# Mutations in a minibinder against a Luteimonas DUF2188 protein

The target is a DUF2188 domain-containing protein from Luteimonas, and the sequence used here may represent a single domain of it.

Target sequence: MERTLIAVEPDNPGWQVRIDNYQVARNVERSVAIECATEMARDCHASIGVPTGVRVRMRCGDNVLVGACG

Starting minibinder, 94 residues: HLSEAEIRRLARELRRRLRRIIRRGERVVREVRRLSAGERERLREKKRELERIIKEYFDVFNSYPLSLRVKMRALRPFIRKMFVIERVVAELSQ

Predicted starting complex, target first:
Amino acid sequence: MERTLIAVEPDNPGWQVRIDNYQVARNVERSVAIECATEMARDCHASIGVPTGVRVRMRCGDNVLVGACG
Amino acid sequence: HLSEAEIRRLARELRRRLRRIIRRGERVVREVRRLSAGERERLREKKRELERIIKEYFDVFNSYPLSLRVKMRALRPFIRKMFVIERVVAELSQ
Repeated sequence: MERTLIAVEPDNPGWQVRIDNYQVARNVERSVAIECATEMARDCHASIGVPTGVRVRMRCGDNVLVGACG
Repeated sequence: HLSEAEIRRLARELRRRLRRIIRRGERVVREVRRLSAGERERLREKKRELERIIKEYFDVFNSYPLSLRVKMRALRPFIRKMFVIERVVAELSQ
């Protein structure tokens, strides 16, 4: 199974955290969104053992992998 | 501007609501596990039900006027169970 990614993306307003089609958090600063996503990725890996990570979508459209577990 | 007492009350209420949603999800997961692979339409119905449950969980989570740090603390006891439910949806999507 491929790495499970928790997404941090720009929103209007602020930033959001997403898992698949579910918005987990909204209207937060980017650093807060990354902190939230990182904690969730760590908890997911610890809970079900799959490799996880955090993907940040830059405003230019590029995606950056930030932190990984497993 | 919420008082400390009101913050604690809302956090307890949020935790209670999230627990109830998670319990519903766990029941549906058990129903899924009792179905055979050949019961495709019933499995699709359960998948959609689990998708709605996951969405409701996060909608409720996002609806509370509490800081993200406070809400994450309330969510922490249930996050493992939510990922298990989400994993079942992913497996049914294959």

The site spans a strand surface of the target, including Ile19 and Tyr22 through Val28, a loop carrying Asp20, and a helix face running from Val32 to Ile48. In the starting design, binder helix 2 meets the strand surface, while helix 3 lies along the target helix and also reaches the strands.

All structures and effects on binding come from computation, not experiment. Each step makes one mutation in the parent, the best design up to that point.

## Step 1: Phe61Ala

Phe61Ala, in binder helix 2, scores below the parent. Phe61 makes only glancing contact with target Val24, and the alanine variant cannot be placed reliably on the target. The ring may support the interface or the binder's own fold, but its slight contact does not explain the result. Phe61 stays.

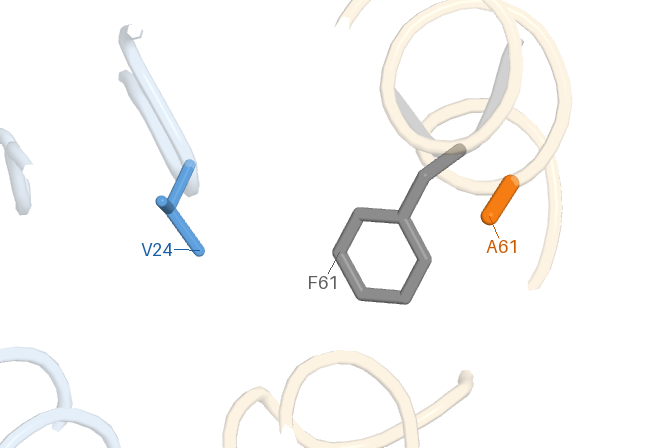
Phe61Ala near target Val24, with the variant overlaid on the parent's pose, the old side chain in gray, the new one in orange and the target residue in blue. Throughout, dashed lines are the polar contacts of just the one model drawn; the text follows the consensus of the predictions, so the two can differ.

## Step 2: Asn62Ile

Predicted affinity falls with Asn62Ile, at the next position in helix 2. The parent's asparagine forms a hydrogen bond to the backbone of target Gln23, which an isoleucine side chain cannot do. Losing that bond is a plausible cause, although the variant yields no dependable model of the complex. Asn62 is retained.

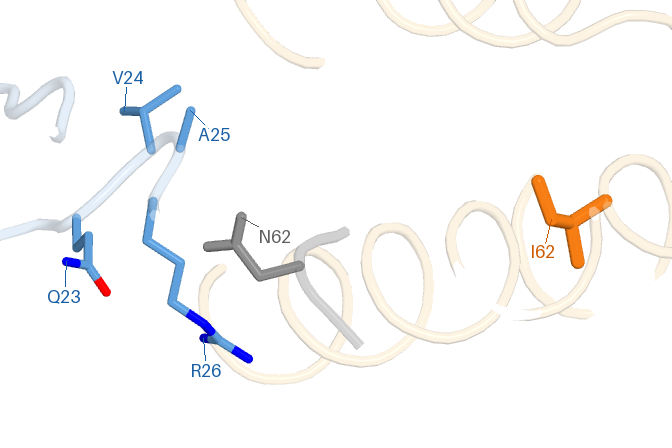
Asn62Ile overlaid on the parent's pose, beside target Gln23, Val24, Ala25 and Arg26.

## Step 3: Met72Asn

Met72Asn, in helix 3, is predicted to diminish binding and is dropped. Met72 rests against Cys36 and Met40 on the target helix. The variant's position on the target is uncertain, but a short, polar amide is probably a poor match for these nonpolar, sulfur-containing side chains.

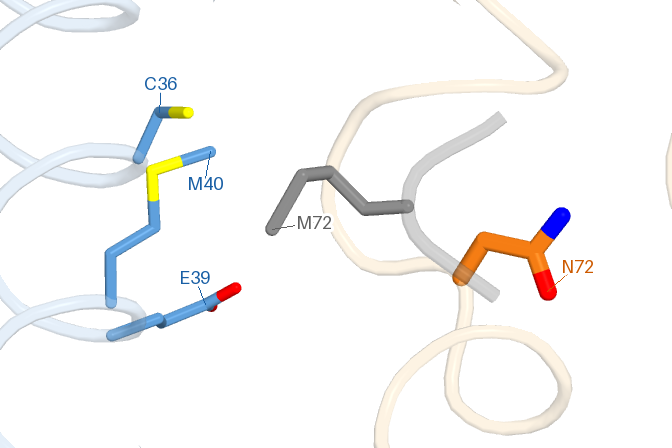
Met72Asn with target Cys36, Glu39 and Met40.

## Step 4: Met72Arg

Met72Arg also scores below the parent. Arginine has the length that asparagine lacks, yet again no reliable binding geometry emerges. The two results suggest that the patch at target Cys36 and Met40 disfavors strongly polar or charged side chains, even with acidic residues nearby. The parent keeps methionine.

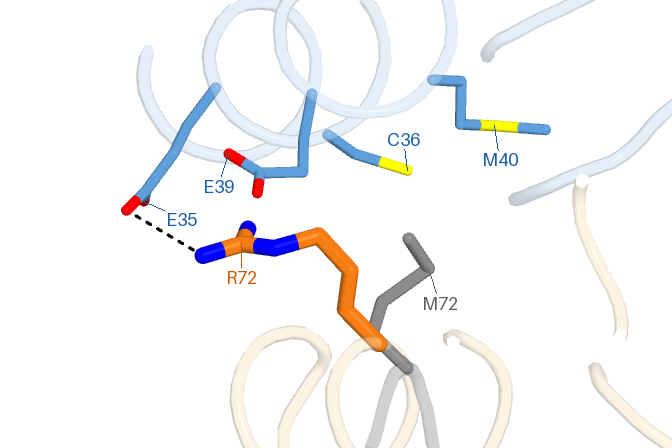
Met72Arg with target Glu35, Cys36, Glu39 and Met40.

## Step 5: Phe58His

With Phe58His in helix 2, predicted affinity falls. Phe58 lies against target Val24, a hydrophobic pairing on the strand surface. Histidine's smaller, more polar ring may cover the valine less well, though the variant's contacts cannot be assigned with confidence. Phe58 remains.

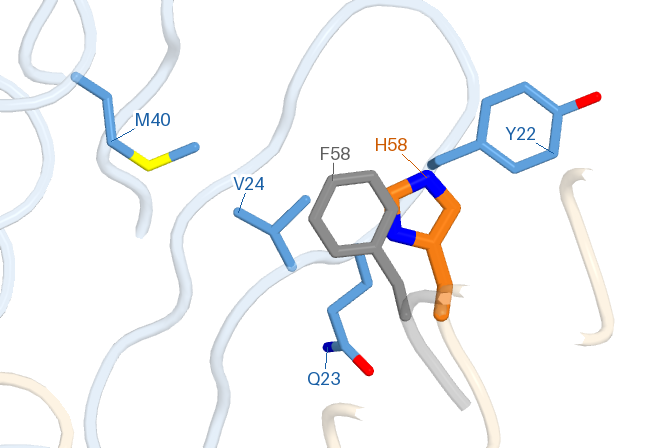
Phe58His among target Tyr22, Gln23, Val24 and Met40.

## Step 6: Met72Tyr

Met72Tyr scores about level with the parent. Where methionine touches target Cys36 and Met40, tyrosine touches Glu39 and Met40 and forms a hydrogen bond to Asp43. Its ring presumably supplies the nonpolar surface that asparagine and arginine provide poorly. The added hydrogen bond brings no net advantage, and the mutation is not carried forward.

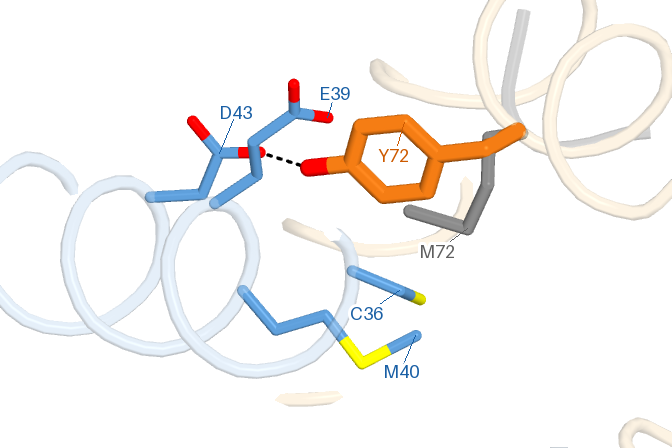
Met72Tyr with target Cys36, Glu39, Met40 and Asp43.

## Step 7: Ile79Lys

Ile79Lys, in helix 3, leaves predicted affinity about the same. Isoleucine contacts target Met40 and Asp43, whereas lysine leaves Met40 and forms salt bridges with Glu39 and Asp43. Elsewhere, binder Phe83 loses contact with target Ile19, and binder Glu86 is no longer close to the like-charged target Asp20. These gains and losses may cancel, and the parent is unchanged.

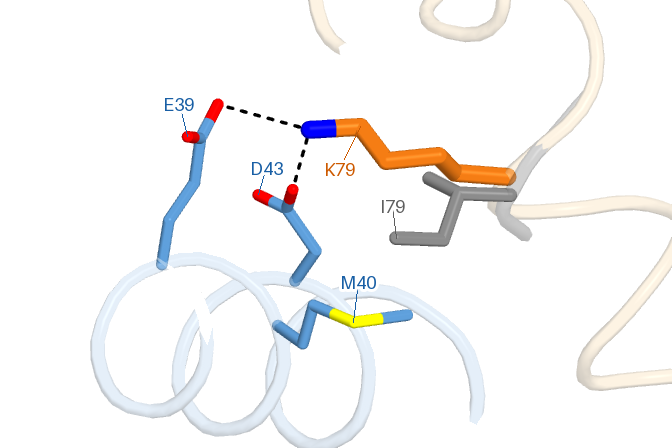
Ile79Lys facing target Glu39, Met40 and Asp43.

## Step 8: Ala90Arg

Ala90Arg, near the end of helix 3, scores far above the parent. Alanine has no persistent contact with the target, while arginine reaches the loop residue Asp20 and forms a salt bridge. This extends the interface, and the positive charge may also offset repulsion between target Asp20 and binder Glu86. The variant becomes the parent.

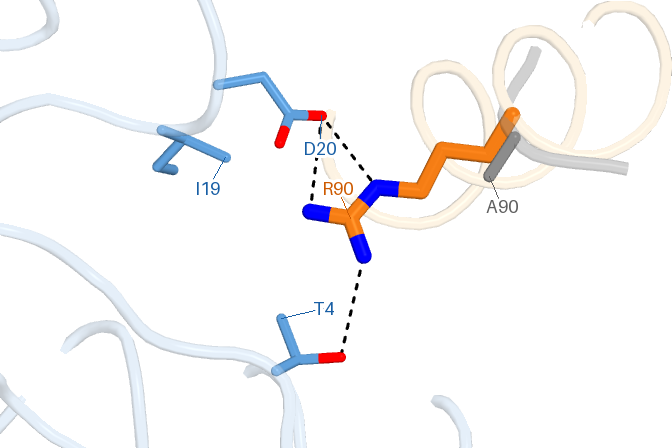
Ala90Arg with target Thr4, Ile19 and Asp20.

## Step 9: Ile79Met

Predicted affinity rises with Ile79Met. Both the parent's isoleucine and the new methionine contact target Met40, and the only contact gained is between binder Phe83 and target Asp43. A flexible, unbranched side chain may let the helices settle together more comfortably, but the contacts do not clearly account for the gain. Ile79Met joins Ala90Arg in the parent.

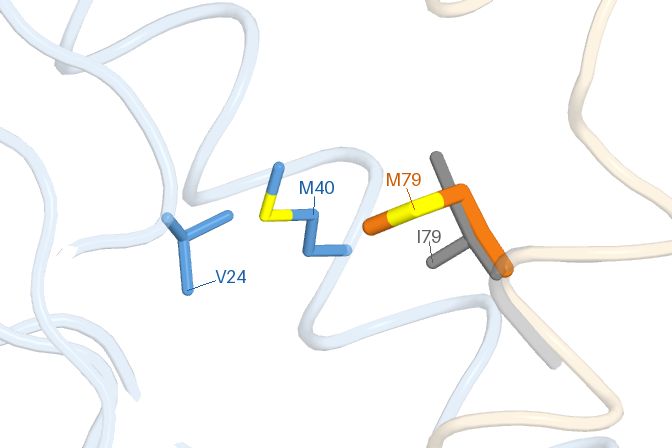
Ile79Met with target Val24 and Met40.

## Step 10: Phe83Met

Phe83Met, in helix 3, has little effect on predicted binding. The phenyl ring spans the target's strand and helix, touching Ile19, Met40, Asp43 and Cys44. Methionine keeps Ile19 and Cys44, and binder Glu86 gains contact with Ile19. A long hydrophobic side chain thus appears able to stand in for the ring, but with no improvement Phe83 stays.

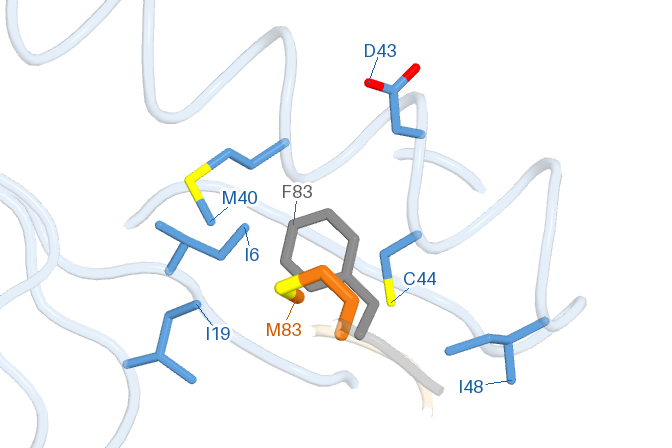
Phe83Met among target Ile6, Ile19, Met40, Asp43, Cys44 and Ile48.

## Step 11: Phe83Val

Predicted affinity falls sharply with Phe83Val, and the mutation is discarded. Of the ring's target partners, valine retains only Cys44. Binder Arg80 also loses its salt bridge to target Asp43, and binder Arg87 its contact with target Ile48, although binder Glu86 now touches target Tyr22. Unlike methionine, the short, branched valine seems unable to fill the space between strand and helix, which may unsettle its neighbors.

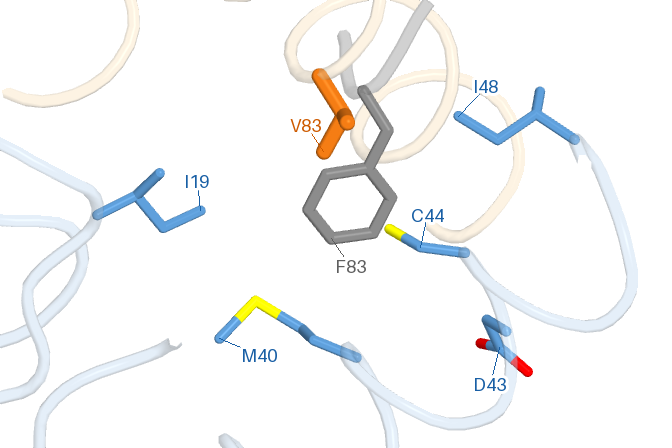
Phe83Val among target Ile19, Met40, Asp43, Cys44 and Ile48.

## Step 12: Ile54Gln

Ile54Gln, in helix 2, scores below the parent. Glutamine preserves isoleucine's contact with target Tyr22 and adds a hydrogen bond to it. Binder Phe61 gains contact with target Val24, but binder Asn62 loses a hydrogen bond to that residue's backbone. The new bond may not repay this loss and the cost of stripping water from an amide. Ile54 is kept.

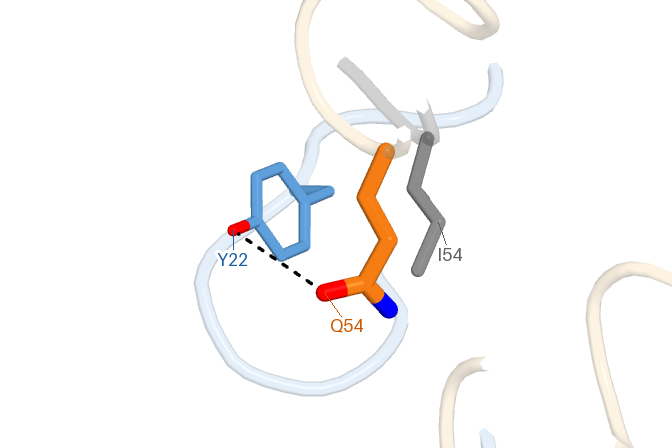
Ile54Gln beside target Tyr22.

## Step 13: Met72Ile

Met72Ile scores on a par with the parent and is not adopted. Isoleucine maintains the contacts with target Cys36 and Met40 and adds Glu39, while binder Phe83 loses contact with target Asp43. Taken with the asparagine, arginine and tyrosine variants, this suggests that hydrophobic character matters more than exact shape at position 72.

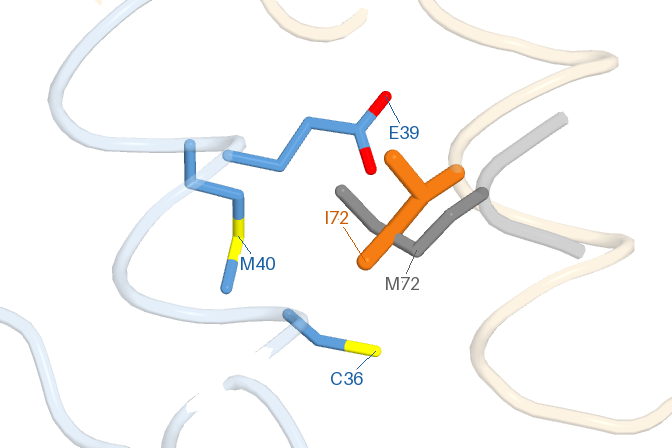
Met72Ile with target Cys36, Glu39 and Met40.

## Step 14: Glu86Leu

Glu86Leu, in helix 3, is predicted to boost binding. Glutamate holds a negative charge close to target Asp20, whereas leucine nestles against target Ile19 and Tyr22. Binder Arg90 also comes to touch target Thr4 and forms a hydrogen bond with it. Relief of repulsion and added hydrophobic contact probably both contribute, though this mutation cannot separate them. Leu86 is carried forward.

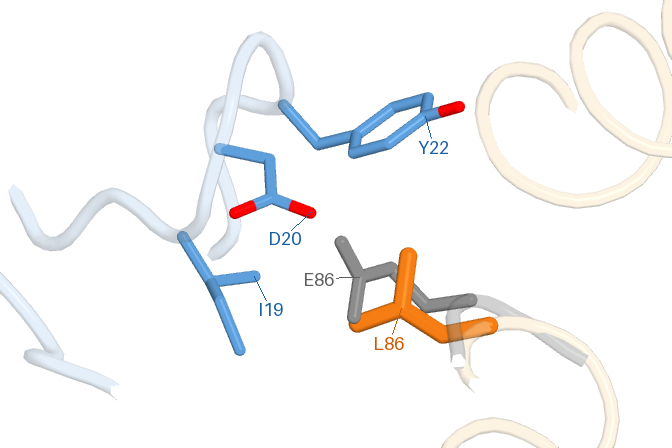
Glu86Leu with target Ile19, Asp20 and Tyr22.

## Step 15: Val84Lys

Predicted affinity holds roughly steady with Val84Lys in helix 3. Valine only grazes target Ser47 and Ile48, and the longer lysine makes fuller contact with both. It forms no salt bridge, however, and extra contact at this edge of the site appears to be worth little. The parent retains Val84.

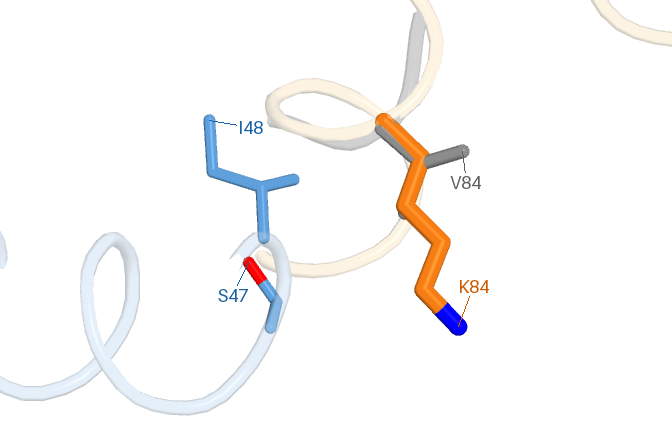
Val84Lys beside target Ser47 and Ile48.

## Step 16: Arg90Ser

Arg90Ser scores below the parent. Serine makes no lasting target contact, giving up the salt bridge to Asp20 and the interactions with Thr4. Binder Phe83 and Leu86 also lose target Ile19, and binder Arg80 sits less closely against target Asp43, while binder Met79 regains target Met40. Like alanine, serine seems to lack the reach and charge that suit this position, so Arg90 stays.

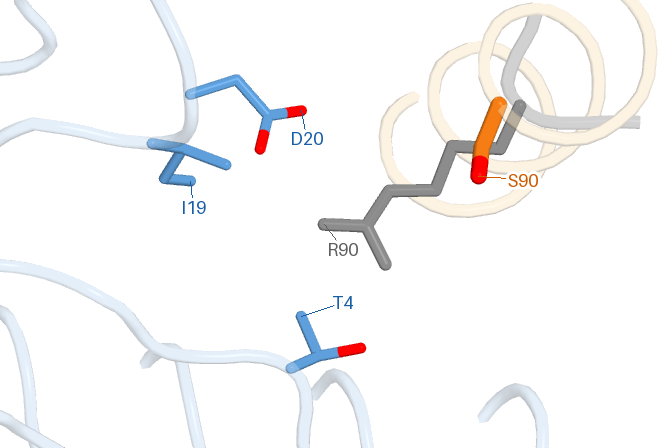
Arg90Ser with target Thr4, Ile19 and Asp20.

## The design with Ile79Met, Glu86Leu and Ala90Arg

The best design of the series carries Ile79Met, Glu86Leu and Ala90Arg, all in helix 3. It scores far above the starting design, and its interface is predicted with confidence.

Final sequence: HLSEAEIRRLARELRRRLRRIIRRGERVVREVRRLSAGERERLREKKRELERIIKEYFDVFNSYPLSLRVKMRALRPFMRKMFVILRVVRELSQ

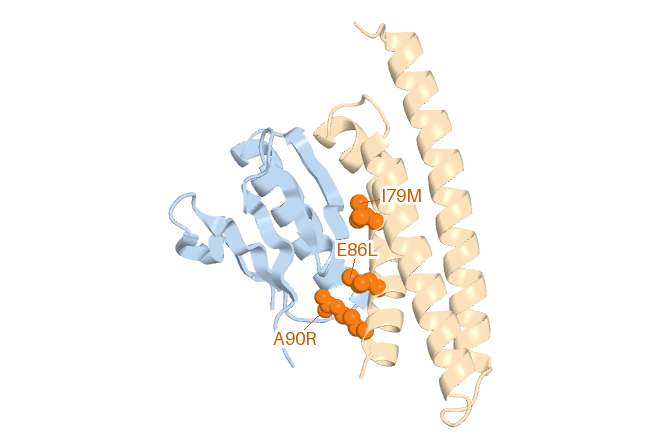
The whole final complex, with the target in pale blue, the binder in pale orange and the side chains that differ from the start as orange spheres.

## What the target wants from a binder

The predictions favor a hydrophobic stripe along binder helix 3. Position 83 needs a large nonpolar side chain, phenylalanine or methionine, that reaches target Ile19 and Cys44. Leucine suits position 86, and position 72 accepts methionine, isoleucine or tyrosine. Methionine is preferred at 79, although it has no steady target contact in the final model. On helix 2, the predictions favor Ile54, Phe58 and Phe61 near target Tyr22 and Val24, with Asn62 bonding to the strand backbone.

Beside this core, a long, positively charged side chain is favored at position 90, opposite target Asp20. In the final model, binder Arg69, Arg76 and Arg80 similarly pair with target Glu35, Glu39 and Asp43, and binder Leu68 fills a nonpolar patch, though these positions are untested.

The predictions argue against an acidic residue near target Asp20, small side chains at 61, 83 or 90, polar replacements at 54 or 58, asparagine or arginine at 72, and loss of the hydrogen-bonding amide at 62. Added polar bonds bring no predicted gain here when they come at the expense of a hydrophobic side chain already resting on the target.